Engineer: The target is the ribosome maturation factor RimM: MNSLENLILVGVIKSCHGIKGHIILKSFTIPTTKILERNLVNESQENINIKLISQNAKGELICTFNDISTRNEAENLKGYKLFCLRASLPELEEDEFYIADLNHLTILDQDHKKVGKIKNILNFGAGDIIEIEFLDQTTELLPFNKQFFPVITKNYGILNYKREV

The starting design is an 84-residue minibinder: MEEIIRRAKELFGRDFEPARYSSWQADPEHRVYVLRVRDRRIDDRVFAVEDLETGEFEFHLVDEEFLQRQRERNREQYARIPLQ

Predicted starting complex, target first:
Amino acid sequence: MNSLENLILVGVIKSCHGIKGHIILKSFTIPTTKILERNLVNESQENINIKLISQNAKGELICTFNDISTRNEAENLKGYKLFCLRASLPELEEDEFYIADLNHLTILDQDHKKVGKIKNILNFGAGDIIEIEFLDQTTELLPFNKQFFPVITKNYGILNYKREV
Amino acid sequence: MEEIIRRAKELFGRDFEPARYSSWQADPEHRVYVLRVRDRRIDDRVFAVEDLETGEFEFHLVDEEFLQRQRERNREQYARIPLQ
């Protein structure tokens, strides 16, 4: 049984903080504090309890972790992954998509003929960029917007882009 | 665009040409430029990101090492992106 299909990675413990067993949590939610509103689990779906102590200047969260109270215990948690169940998340906004649903997504033209797939999703600070691999294995890099992707579903996307040959 | 290509050659030691869709404004503060290596046997790309407020550029070589880092970053993210 592959239980990870139902889990969304939402954070990771970066390091310990202080001597009382607190941890520095790197949150992947938007906004960063949204992770505090989630029912958190580990890879085995065991519940994780966190409580916010403070937030640093980088926006990272300093939290308690379960009933851990010593630095030695907290140091063992570096790299510890926090998930939520996919079903427990609020519905995505109409124009939001999970990267997991976009990876390898089949791309069709406007006549619904397969033209390729999403190969990579890139971001380096200036918006999300989709690398499409076409059937002839050539690639294009296009911004993730409605001009180029008028329709995205979890099963396929429609591409509005004509390659010149 | 010619200046961007020249700087990419200086930084990365290869001849680049514009990609087919070679530039767009990504947000109010940034414009993105995309170059490909002229030698079609090499699949590397360059992204040049212009800060429209300062006029400064950041250049990113997109090679296999870069792509591996992006895949790892994507695994660690609560991973949704907006369709703009």

Where do they meet?

Analyst: The binder's strands cover a hydrophobic patch around RimM's F124, I129 and L141, its second helix lies by target L122, and its tail pairs with the target backbone from D95 to I99. These structures, and every effect on binding we discuss, are computed rather than measured. Each variant is built on the template, the best design so far.

Engineer: What happens with W24I and L83K?

Analyst: Binder W24 rests on target I129 and P143, while binder L83 lies among target D95, F97 and F144 through K146. The variant ranks worse and is dropped. I24 reaches only P143. K83 keeps the aromatic contacts and hydrogen-bonds to the target's F149 backbone, but loses K146. Reduced packing may be the cost, though neither change is isolated.

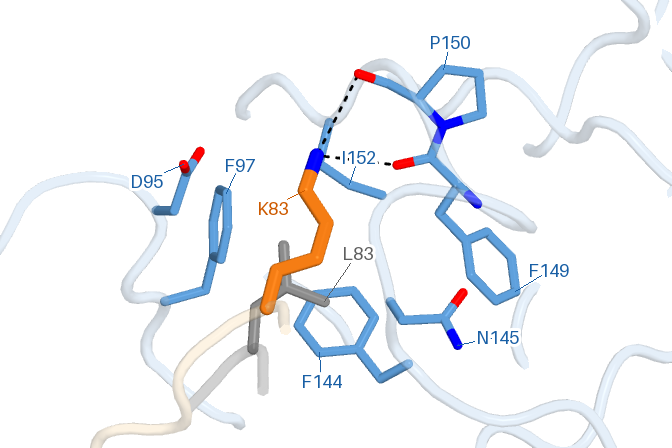
L83K near target F97, F144 and F149, with the old side chain gray, the new one orange and target residues blue. Only one of the repeated predictions is pictured each time, with dashes for its possible hydrogen bonds; some don't hold up in repeat predictions, and the text doesn't count them.

Engineer: How about R20K with V34F?

Analyst: Binder R20 forms a salt bridge with target E140, close to the like charge of target R163, and binder V34 grazes target L141. Predicted binding is essentially unchanged, so the template stays. K20 gives up the salt bridge and bonds to the target's K162 backbone, while F34 settles against L141. A loss and a gain may cancel.

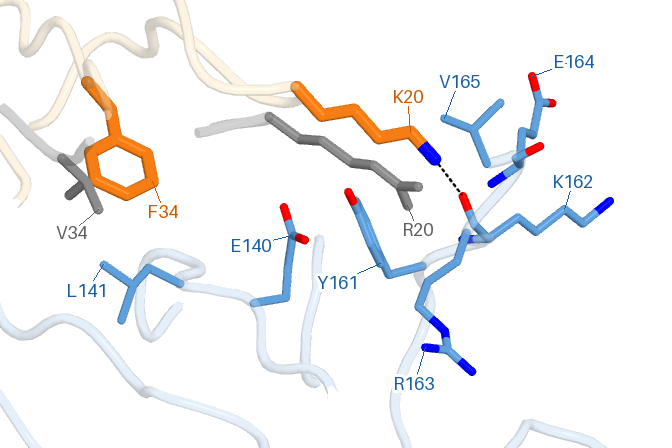
R20K and V34F beside target E140, L141 and K162.

Engineer: And A79R?

Analyst: Binder A79 touches target I99 and shares a backbone hydrogen bond with it. This variant ranks about level and is not kept. Arginine preserves both contacts, probably because backbone pairing depends little on this side chain.

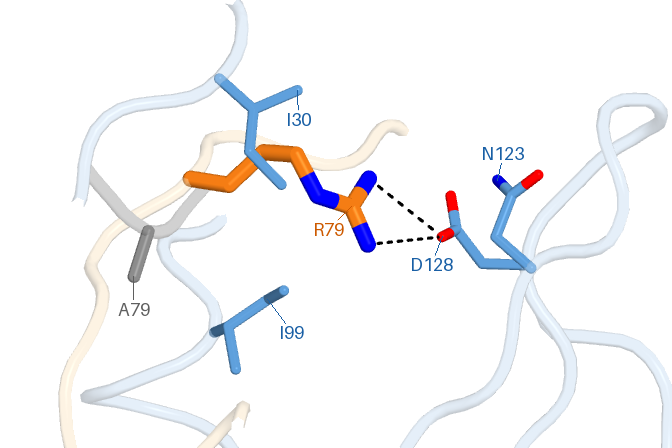
A79R with target I30, I99, N123 and D128.

Engineer: What do E76K and L83F do together?

Analyst: Binder E76 leans on target F28, and binder L83 sits by target F97 and F144. The pair is predicted to diminish binding, so the template stands. F83 additionally reaches target F149 and I152, but K76 hardly meets F28, and binder Q84 loses its backbone bond to F144. The larger ring might displace the tail, although either change could be responsible.

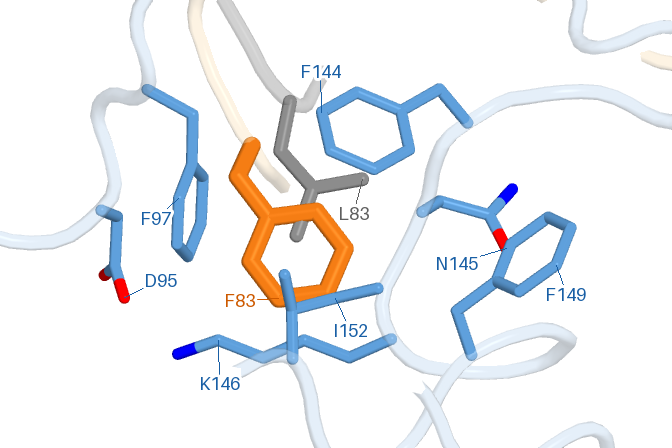
L83F among target F97, F144, F149 and I152.

Engineer: What about Q70F with I81H?

Analyst: Binder Q70 contacts target L122 and bonds to the target's N123 backbone. Binder I81 pairs with the backbone of target F97 and nestles among target I99, L102, D128 and F144. The variant ranks worse and is set aside. Its pose is too uncertain for new contacts to be described. Plausibly, histidine is too polar for that largely hydrophobic pocket, or glutamine's hydrogen bond is missed.

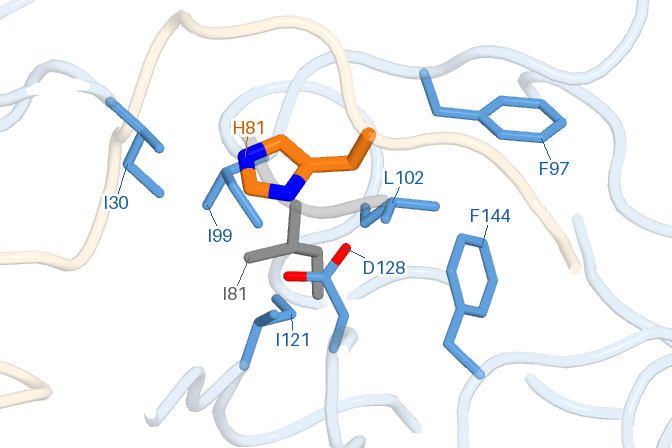
I81H with target F97, I99, L102 and F144.

Engineer: How does Q77V fare?

Analyst: Binder Q77 only brushes target F28 and I99. Predicted binding holds about steady, and the template is retained. V77 meets target I8 and V10, while binder Y78 loses target T29. This looks like an even exchange of contacts at the interface's edge.

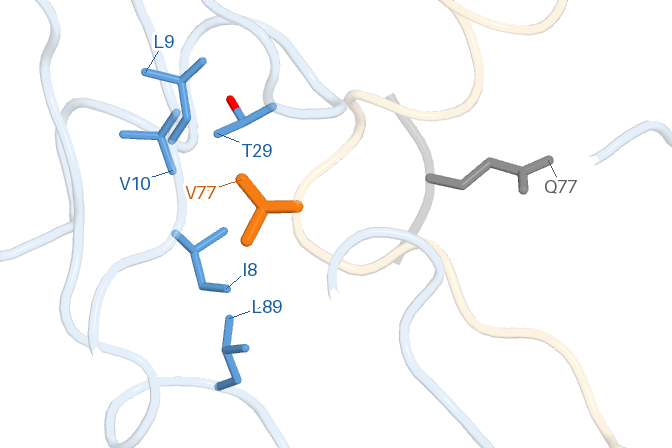
Q77V near target I8, V10 and T29, with the old binder overlaid on the new pose.

Engineer: And H60Y with R71Y?

Analyst: Binder H60 lies against target F124, and binder R71 has marginal contact with target N120. Predicted binding is reduced, and neither change is kept. No reliable arrangement of the complex emerges, so contacts cannot explain the result or show which tyrosine matters.

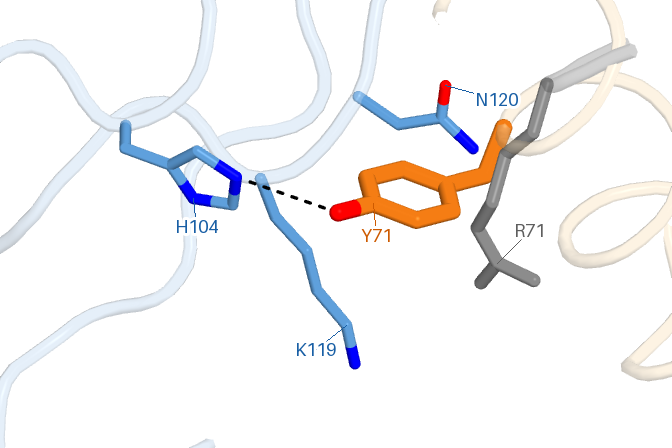
R71Y near target H104, K119 and N120.

Engineer: What comes of Y21V and L67R?

Analyst: Binder Y21 touches target L142, P143 and F148, and binder L67 touches target L122. The variant ranks better and becomes the template. V21 keeps L142 and F148, exchanging P143 for target Y161, and R67 forms a salt bridge with target E131. A compact hydrophobic group and a complementary charge could both help, but their contributions cannot be separated.

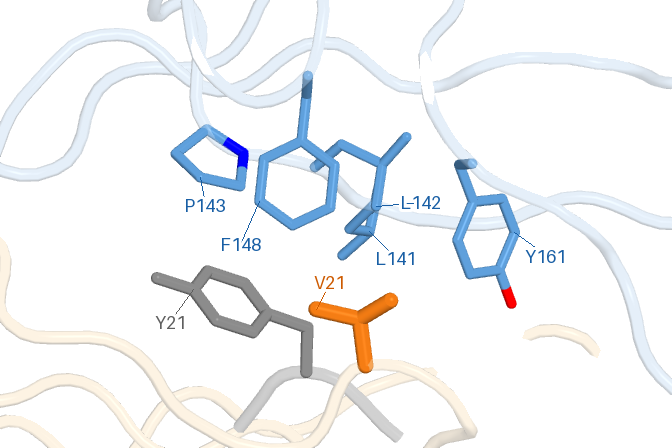
Y21V beside target L142, P143, F148 and Y161.

Engineer: What does N74L do?

Analyst: Binder N74 contacts target I99 and hydrogen-bonds to the backbone of target I121. The change is predicted to diminish binding, so asparagine stays. Leucine touches both residues, but its side chain cannot form the hydrogen bond. Satisfying that backbone group seems to matter more than adding hydrophobic surface.

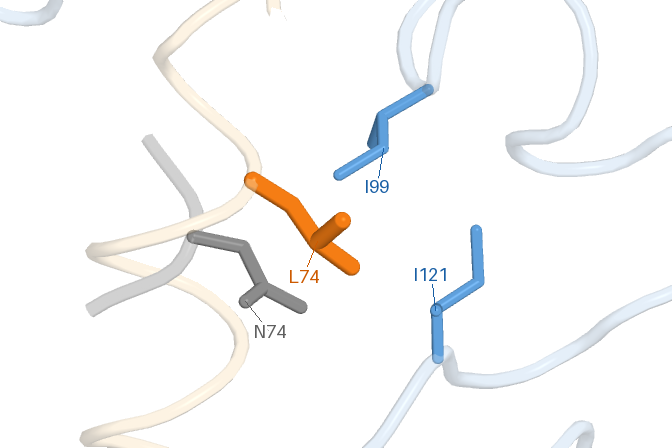
N74L beside target I99 and I121.

Engineer: And V21T?

Analyst: Binder V21 sits against target L142, F148 and Y161. Threonine ranks worse, and the template keeps valine. T21 holds L142 and F148 but loses Y161. Because the two side chains are similar in shape, the likely cost is putting a hydroxyl in place of a methyl in nonpolar surroundings.

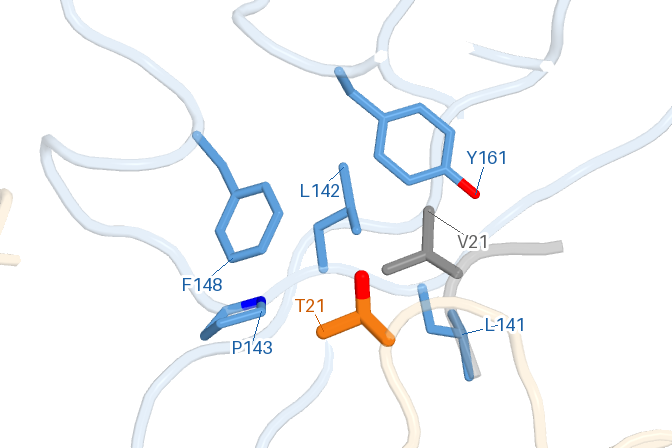
V21T among target L142, F148 and Y161.

Engineer: How about R20H with R80H?

Analyst: Both binder arginines form salt bridges, R20 with target E140 and R80 with target E96. R80 also lies along target L92 and Y98. The ranking hardly moves, and the template stays. Both bridges vanish, but H20 meets target Y161 and E164 and bonds to the K162 backbone, while H80 adds target I30. These contacts, and less repulsion from target R163 and R38, may compensate.

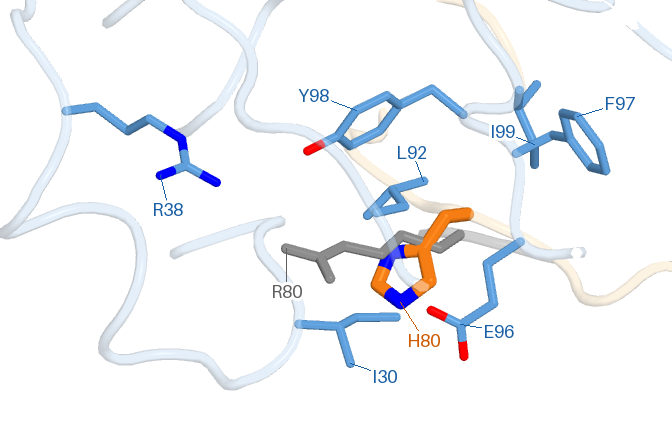
R80H with target I30, R38, L92, E96 and Y98.

Engineer: What happens with L83N?

Analyst: Binder L83 pairs with the backbone of target D95 and touches target F97, F144, N145 and K146. Predicted binding is about unchanged, so leucine remains. N83 keeps the pairing and both aromatic contacts, and bonds to the target backbone at K146 and F149, though binder Q84 loses its bond to F144. The new polar contacts apparently offset what is lost.

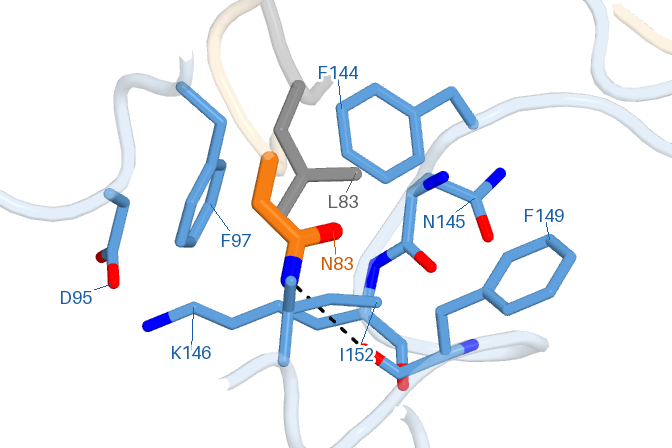
L83N near target D95, F97, F144, K146 and F149.

Engineer: And F66E?

Analyst: Binder F66, on the second helix, rests against target F124. Glutamate is predicted to boost binding and joins the template. E66 still touches F124, binder Q70 now does too, and the backbone of binder R67 bonds to target N120 as binder R71 loses its bond there. No new salt bridge explains the gain; the helix may simply sit better without the bulky ring.

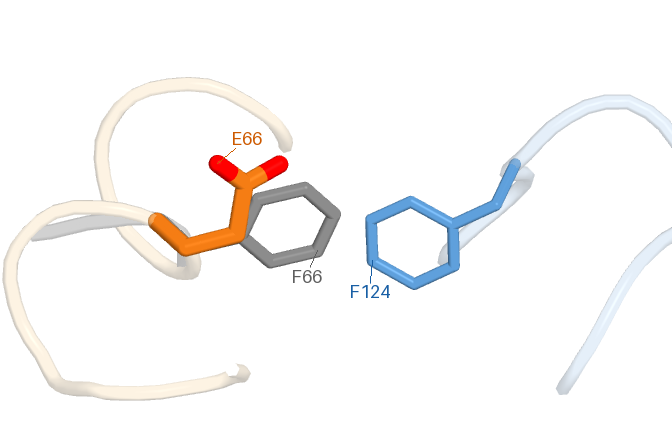
F66E beside target F124, with the old binder overlaid on the new pose.

Engineer: How does F47I fare?

Analyst: In the template, binder F47 projects from a strand onto target F124 and I129. The variant ranks far better and is the new template. I47 keeps both contacts and adds target L141, which binder V34 now meets as well, while binder V49 loses target A126. Isoleucine is smaller and well suited to strands, so it probably lets the sheet fit this patch more snugly.

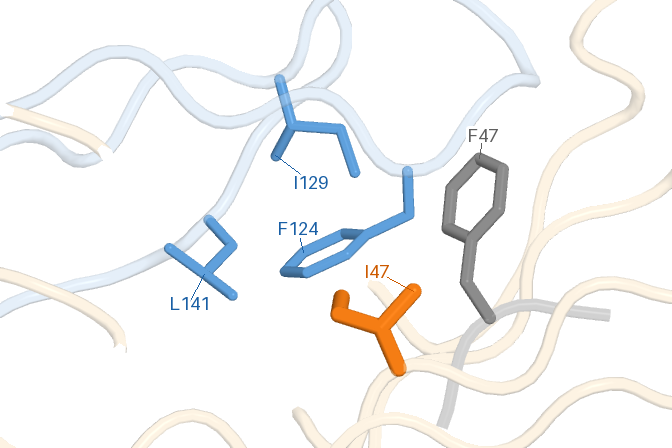
F47I against target F124, I129 and L141.

Engineer: What about I47F with Q84E?

Analyst: Binder I47 spans target F124, I129 and L141. Binder Q84 shares a backbone bond with target F144 and touches target N145. Predicted binding is reduced, so both changes are discarded. F47 loses L141, and E84 retains only faint contact with the target. This agrees with a preference for isoleucine at binder position 47, but leaves the effect of Q84E alone unknown.

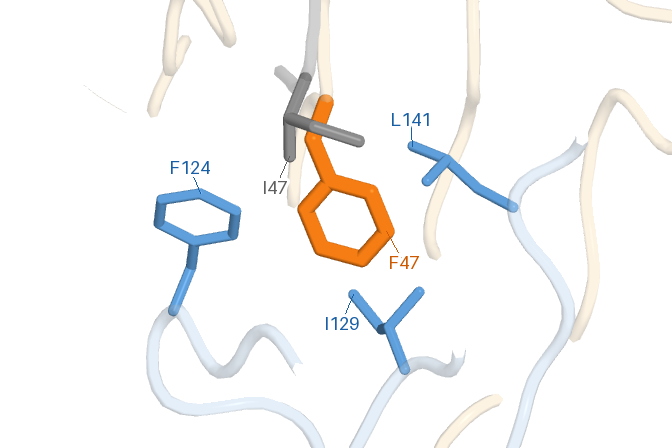
I47F against target F124, I129 and L141.

Engineer: And E76S?

Analyst: In this template, binder E76 just skims target F28. The variant ranks about the same and is not adopted. Serine makes fuller contact with F28, which suggests that this peripheral contact counts for little.

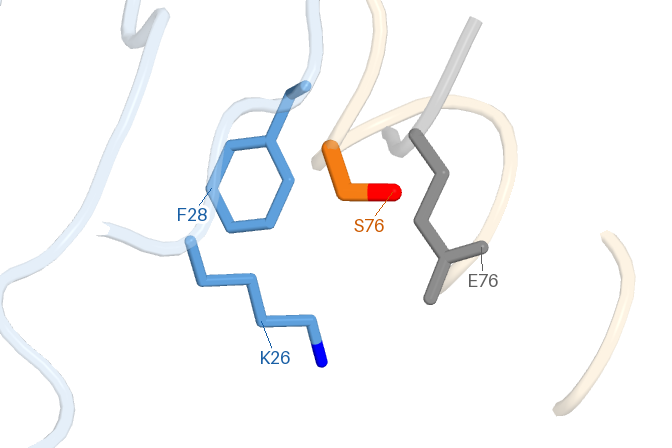
E76S near target K26 and F28.

Engineer: Which design ranks best overall?

Analyst: The one carrying Y21V, F47I, F66E and L67R. It ranks far better than the start, and its interface is predicted with confidence: MEEIIRRAKELFGRDFEPARVSSWQADPEHRVYVLRVRDRRIDDRVIAVEDLETGEFEFHLVDEEERQRQRERNREQYARIPLQ

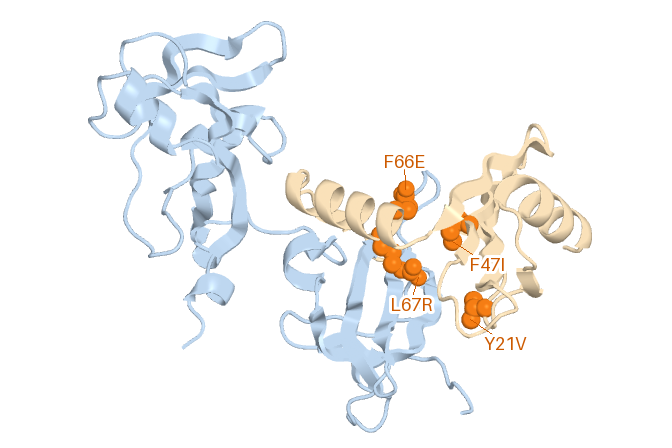
The final complex, with the target pale blue, the binder pale orange and side chains that differ from the start as orange spheres.

Engineer: So what does RimM want from a binder?

Analyst: The predictions favor compact hydrophobic side chains at two binder positions: isoleucine at 47 against target F124, I129 and L141, and valine at 21 against target L142, F148 and Y161. On the binder's helix, they favor glutamate over phenylalanine at 66 and a hydrogen-bonding asparagine at 74. Arginine at 67 complements target E131, though its benefit is never isolated.

The modelled tail holds on through backbone hydrogen bonds, with binder I81 in a mostly hydrophobic pocket. Binder W24, H60, Q70, I81 and Q84 seem worth keeping, on the evidence of paired changes only, while positions 76, 77, 79 and 83 each tolerate a substitution. The predictions argue against phenylalanine at binder position 47, a hydroxyl in place of valine's methyl at 21, and trading the hydrogen bond at 74 for hydrophobic contact.